The surface our binder covers is built from helices and the loops beside them, and it mixes oily side chains with polar and charged ones. It belongs to a helix-turn-helix transcriptional regulator from Clostridium.

Here is the target: MFSNLKTLRIDNSISVDQMKDLLGLKTKAAYYKKESGSVKFTLHEAKKISDFFKLSIEQIFFDSHVPNKNYNTII

And here is the starting antibody Fv: VH: EVKLLESGGGLVQPGGSLKLSCAASGFSFRFFYMNWVRQAPGKGLEWIGEINSTGDTINYTPSLKDKFIISRDNAKNTLYLQMIKVRSEDTALYYCVRLIPYIENLQSWGQGTLVTVSA VL: QAVVTQESALTTSPGETVTLTCRSSTGAVADGHYANWVQEKPDHLFTGLIGGTSYRTPGVPARFSGSLIGDKAALTITGAQTEDEAIYFCALSISSTWVFGGGTKLTVL

Predicted structure:
């Protein structure tokens, strides 16, 4: 799940059709699967998205710093 | 709904300083380049500068770069403009503007805050 | 320093097509200048209409279109309406700065 990417798409008023076309994908469903995390982005696709939004791959696809110690933290 | 609200304008004496704020809401402020633009009474628009999403890169109109300091606080969703040693020609409405990067669009504008420089 | 030049005023009528132009002192306007068109309505209400030469801001009426014509950027209003009476500013990105034109006052009679 790439919630930052979804937020960026909505905040920039970018349609899924535009994102599909940016990546050279054939269908909207192909894009949704990648944005949801069900299908991986290629490095080239991530670079295209990074250039498009003027943001780093880390800013778009990763939290900047969120400590998660699931192995060491019991809820 | 995207909202940009400038504040901190008012009357200031020549040689004084003033810090303007722009409160942003309705979008993830930390991901966007932001801009300051001013309009003197009866005049056109003048771009002051831009700041990138993280705040580590700032570009100014060359003639203005020693008069202004642009900064941002992404935790507070706020853009700032520090005015230094103001003069009467700095009297203007000051606008906060969001850039949309993929089309390089100065798309969303605040309502402006008035700075009046008078003795 | 770069100077961006626009017509100072234009007059049109409802239903007519009008074209505003934007010229740079540095040479021909190209897609790499990312021409912007910004509308100012009373009192100091600014709205971005067009960016990147031809890309309409979402929600902007389809009668507004941007293009390059010859060596200039152009804003065309196809079928002007009375509410289109406003001042229109062009902005170009030149040497990592935005340079605004002086604005065109459009009157719709």
């Amino acid at each position: 799940m790439f919630s930052n990417l979804k937020t960026l798409r909505i905040d920039n008023s970018i349609s899924v059709d535009q994102m599909k076309d940016l990546l050279g994908l054939k269908t909207k469903a192909a894009y949704y699967k990648k944005e949801s995390g069900s299908v991986k982005f290629t490095l080239h696709e991530a670079k295209k998205i990074s250039d498009f939004f003027k943001l780093s791959i880390e800013q778009i696809f990763f939290d900047s710093h969120v400590p998660n110690k699931n192995y060491n933290t019991i809820i | 709904e995207v909202k940009l609200l400038e504040s901190g304008g008012g009357l200031v004496q020549p040689g004084g300083s003033l810090k303007l704020s722009c409160a942003a809401s309705g979008f993830s402020f930390r991901f966007f380049y932001m801009n300051w633009v001013r309009q003197a009474p009866g005049k056109g628009l003048e771009w002051i500068g831009e700041i990138n999403s993280t705040g580590d890169t700032i570009n100014y109109t060359p003639s203005l770069k020693d008069k202004f300091i642009i900064s941002r606080d992404n935790a507070k969703n706020t853009l700032y403009l520090q005015m230094i040693k103001v003069r009467s020609e700095d009297t203007a409405l000051y606008y906060c503007v969001r850039l949309i990067p993929y089309i390089e669009n100065l798309q969303s504008w605040g309502q402006g805050t008035l700075v009046t420089v008078s003795a | 320093q770069a100077v961006v030049t626009q017509e100072s005023a234009l007059t049109t009528s409802p239903g007519e097509t009008v074209t505003l132009t934007c010229r740079s002192s540095t040479g021909a306007v190209a897609d790499g200048h990312y021409a912007n068109w910004v509308q100012e309505k009373p009192d100091h209400l600014f709205t971005g209409l067009i960016g990147g030469t031809s890309y309409r801001t979402p929600g902007v009426p389809a009668r507004f279109s941007g293009s390059l014509i010859g060596d200039k950027a152009a804003l065309t209003i196809t079928g002007a309406q009375t509410e289109d009476e406003a001042i229109y500013f062009c902005a170009l990105s030149i040497s990592s700065t935005w340079v605004f034109g002086g604005g065109t006052k459009l009157t719709v009679l």

HC and LC mark the antibody's heavy and light chains, each numbered sequentially, and residues without that prefix are the target's. However believable they look, the structures and binding effects here are computed, not measured. Each step makes one replacement in the parent, meaning the best design so far.

We begin in CDR-H1 with HC F32Y, which is computed to be unfavorable. The parent's phenylalanine rests against D11 and N12, while the tyrosine variant cannot be placed with confidence. Perhaps the added hydroxyl has no room there. The parent stays.

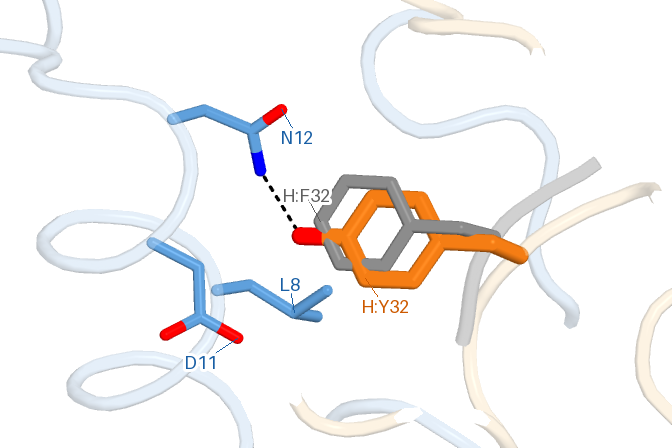
HC F32Y near target L8, D11 and N12, with the old side chain gray, the new one orange and target residues blue. These views use one predicted model apiece and draw its polar contacts as dashes; the text counts only contacts that most of the models share.

In the same loop, HC F27R scores below the parent. The phenylalanine only grazes D11. Arginine might seem a natural partner for that aspartate, but no dependable pose emerges, so the ring may matter more for supporting the loop. We keep it.

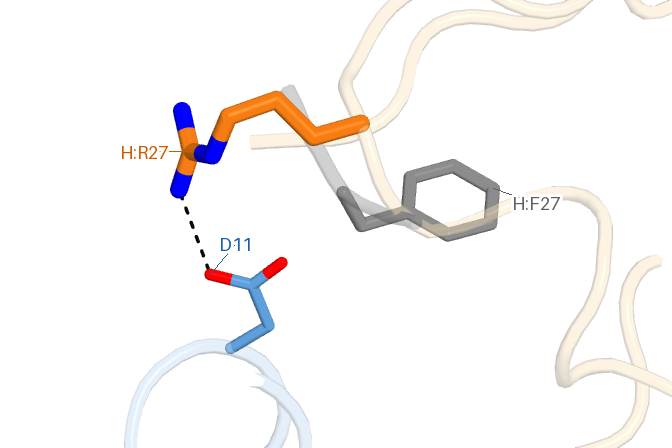
HC F27R beside target D11.

Over in CDR-H3, HC Y102R is predicted to diminish binding. Tyrosine lies against I14 and F52, a hydrophobic patch that probably suits a ring better than a flexible, charged chain. The arginine variant's placement is uncertain, and tyrosine stays.

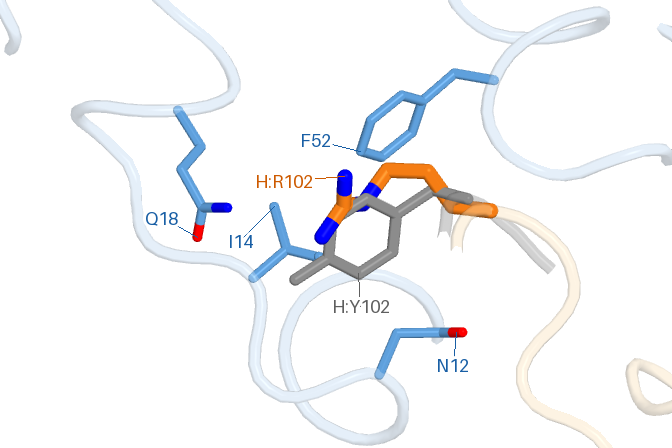
HC Y102R with target N12, I14, Q18 and F52.

With HC S53P, in CDR-H2, the score is essentially unchanged. Serine hydrogen-bonds to Q59, whereas proline gives up that bond and leans on L55. The polar and nonpolar contacts appear to be a fair exchange, and we retain serine.

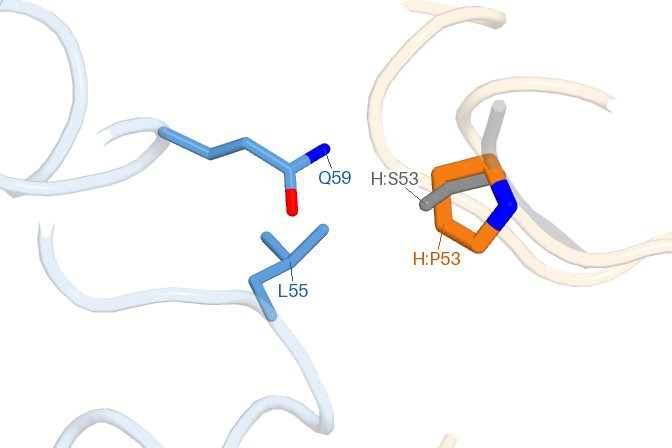
HC S53P with target L55 and Q59.

Next is HC R98Q, which is far inferior by the score. This CDR-H3 arginine donates a hydrogen bond to the backbone of D11. Glutamine can donate too, but it is shorter and uncharged and may not reach. The variant has no reliable pose and is dropped.

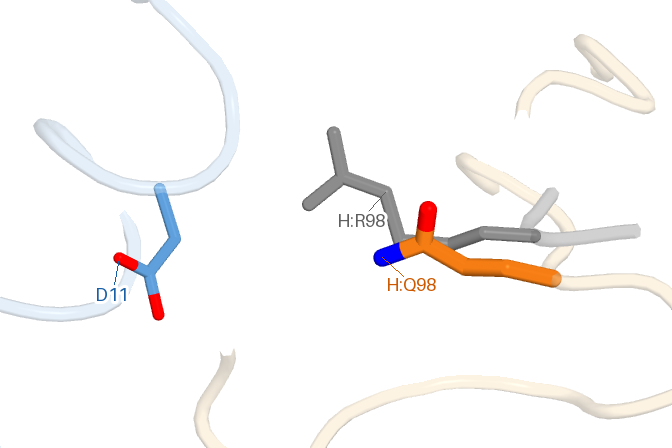
HC R98Q near target D11.

Back in CDR-H1, HC F31Y is computed to be strongly unfavorable. Phenylalanine nestles against N4, L8 and L55, and with tyrosine the docking becomes uncertain. Burying a hydroxyl beside leucines could be costly. We leave the parent alone.

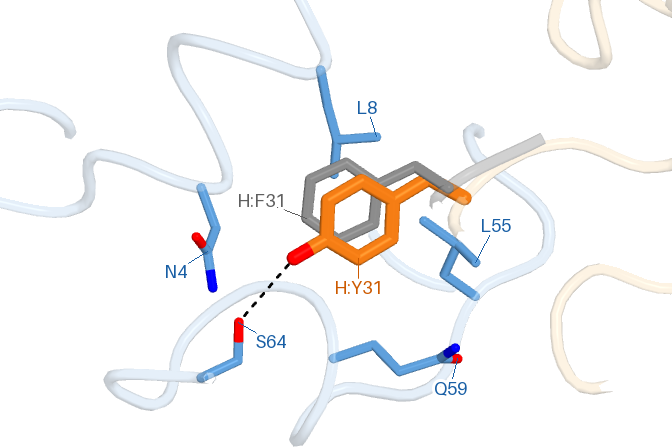
HC F31Y among target N4, L8, L55, Q59 and S64.

HC F31V scores far below the parent. Valine is nonpolar, but it is probably too short to span N4, L8 and L55 as the ring does. No trustworthy pose results, and we discard it.

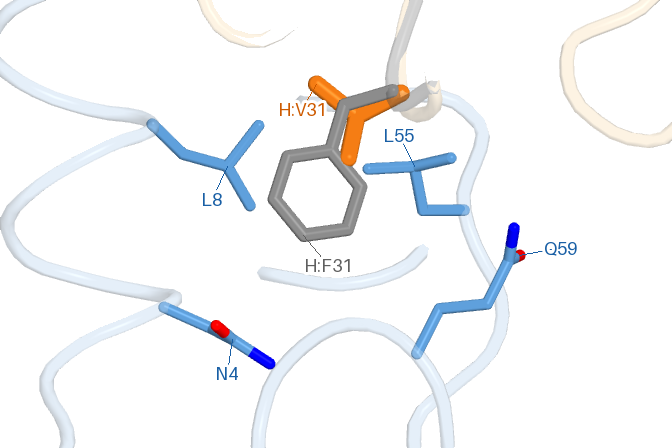
HC F31V laid onto the earlier design's pose, with target N4, L8, L55 and Q59.

HC F31M is predicted to diminish binding sharply. Methionine offers length and flexibility without the flat face that meets those leucines, and again the complex is poorly defined. Greasiness alone does not seem sufficient, so phenylalanine remains.

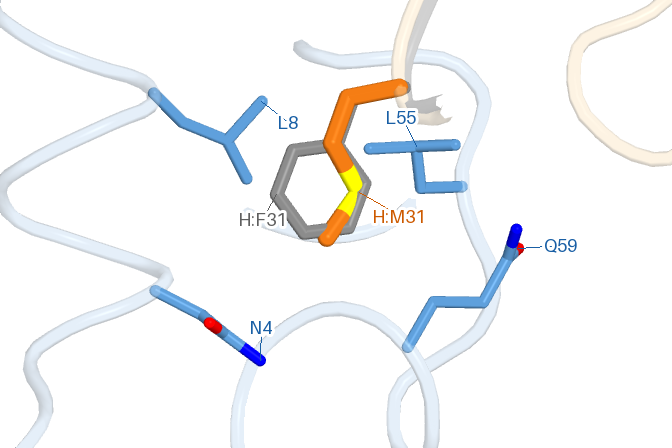
HC F31M laid onto the earlier design's pose, with target N4, L8, L55 and Q59.

Now take HC I103Q in CDR-H3, which is superior by the score. Neither side chain holds a steady contact with the target, although nearby HC I100 now settles against N12. A polar residue may suit this position better or shift the loop, but the contacts leave the cause open. This becomes the parent.

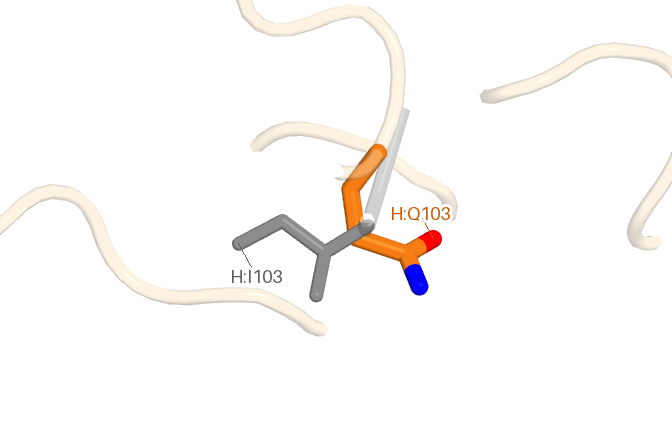
HC I103Q, with no target residue close enough to be drawn.

On that background, HC F31L is far inferior by the score. Leucine is bulky and hydrophobic, yet it yields no convincing pose in place of the ring's packing on N4, L8 and L55. Taken together, the replacements here suggest a site that needs a flat ring with no polar tip. We keep phenylalanine.

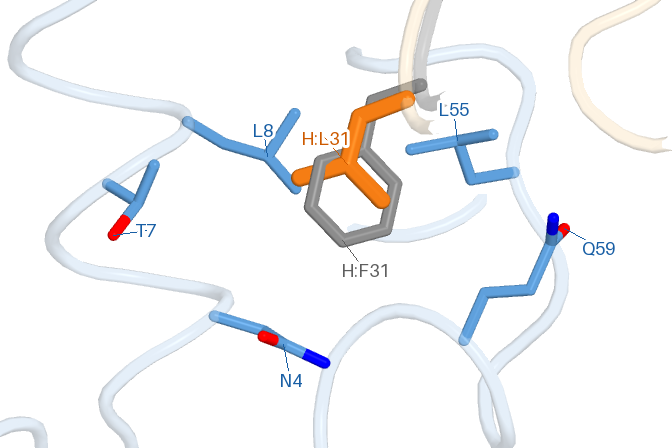
HC F31L among target N4, T7, L8, L55 and Q59.

HC Y102I is computed to be very unfavorable. In the current parent, tyrosine both covers I14 and F52 and hydrogen-bonds to Q18. Isoleucine has neither ring nor hydroxyl, and its variant's position on the target is unresolved. The parent stands.

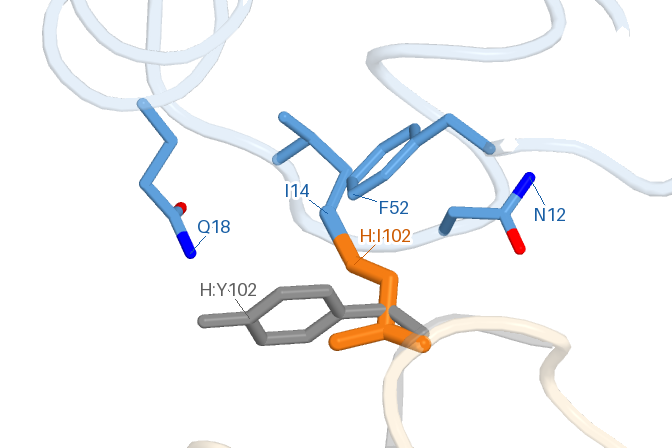
HC Y102I with target N12, I14, Q18 and F52.

In CDR-H1, HC S28A is predicted to boost binding. Serine hydrogen-bonds to D11 through both backbone and side chain. Alanine keeps just the backbone bond, and HC F27 now packs properly against D11. The hydroxyl seems dispensable, and removing it may let the loop sit more snugly. We carry alanine forward.

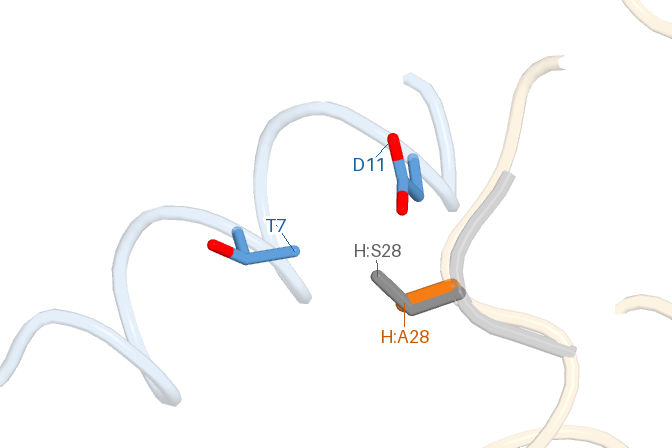
HC S28A beside target T7 and D11.

Tried in this new parent, HC Y102I scores far below it. This time there is a pose to read. Isoleucine still touches I14 and F52, but the bond to Q18 is gone, as is the contact between HC I100 and N12. Touching the hydrophobic patch is apparently only part of the job, and we keep tyrosine.

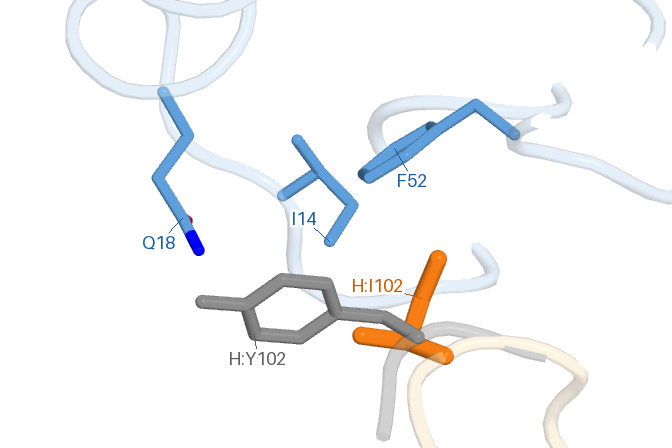
HC Y102I with target I14, Q18 and F52.

HC L99Y, in CDR-H3, is computed to be favorable. Leucine has no lasting contact with the target, while tyrosine forms a hydrogen bond to K54. Its longer reach and polar tip plausibly give that lysine an extra partner. This design takes over as parent.

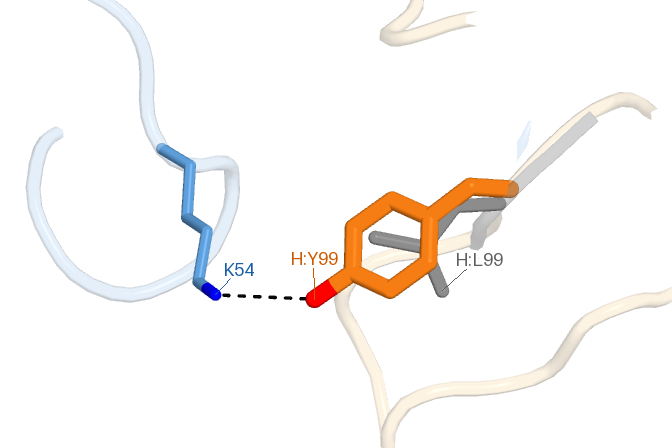
HC L99Y beside target K54.

Then comes HC Y33W in CDR-H1, predicted to diminish binding greatly. Tyrosine packs along K54, but tryptophan hardly reaches it. The larger ring system may be unable to lie in the same place, so we keep the parent.

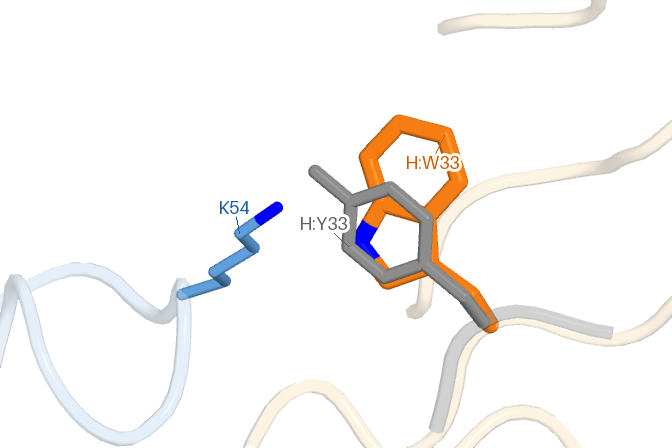
HC Y33W beside target K54.

The best design therefore carries HC I103Q, HC S28A and HC L99Y. It scores far above the start, and its modelled interface is confident.

Here is its sequence: VH: EVKLLESGGGLVQPGGSLKLSCAASGFAFRFFYMNWVRQAPGKGLEWIGEINSTGDTINYTPSLKDKFIISRDNAKNTLYLQMIKVRSEDTALYYCVRYIPYQENLQSWGQGTLVTVSA VL: QAVVTQESALTTSPGETVTLTCRSSTGAVADGHYANWVQEKPDHLFTGLIGGTSYRTPGVPARFSGSLIGDKAALTITGAQTEDEAIYFCALSISSTWVFGGGTKLTVL

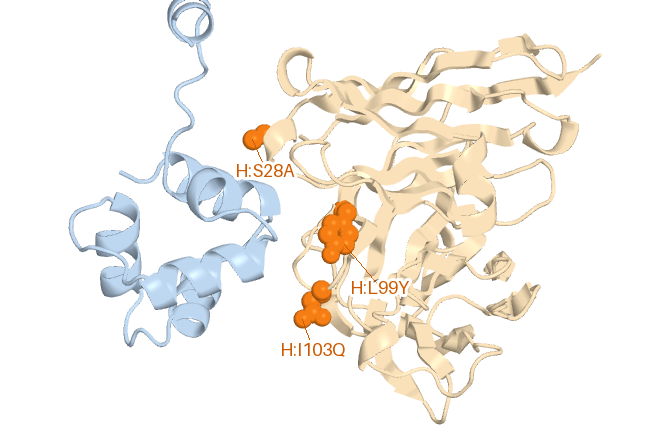
The whole final complex, with the target pale blue, the binder pale orange and side chains that differ from the start as orange spheres.

So what does this target want? The predictions favor an interface carried by CDR-H1 and CDR-H3, with rings of the right shape: phenylalanine at HC 31 against N4, L8 and L55, phenylalanine at HC 32 against D11 and N12, and tyrosine at HC 102, covering I14 and F52 while bonding to Q18.

Around D11, they favor the long hydrogen-bond donor HC R98, the ring of HC F27 and a small alanine at HC 28 that bonds through its backbone. Around K54, they favor packing from HC Y33 and a hydrogen bond from HC Y99. HC E104 adds a salt bridge to K54, HC P101 lies against F53 and K54, and LC P58 touches S13, though none of these is tested by replacement. HC 53 accepts serine or proline, and HC 103, which has no steady target contact, does better with glutamine than isoleucine.

The predictions warn against adding a hydroxyl at HC 31 or HC 32, giving up the ring at HC 27, HC 31 or HC 102, trading HC R98 for a shorter neutral residue, and enlarging HC Y33 to tryptophan.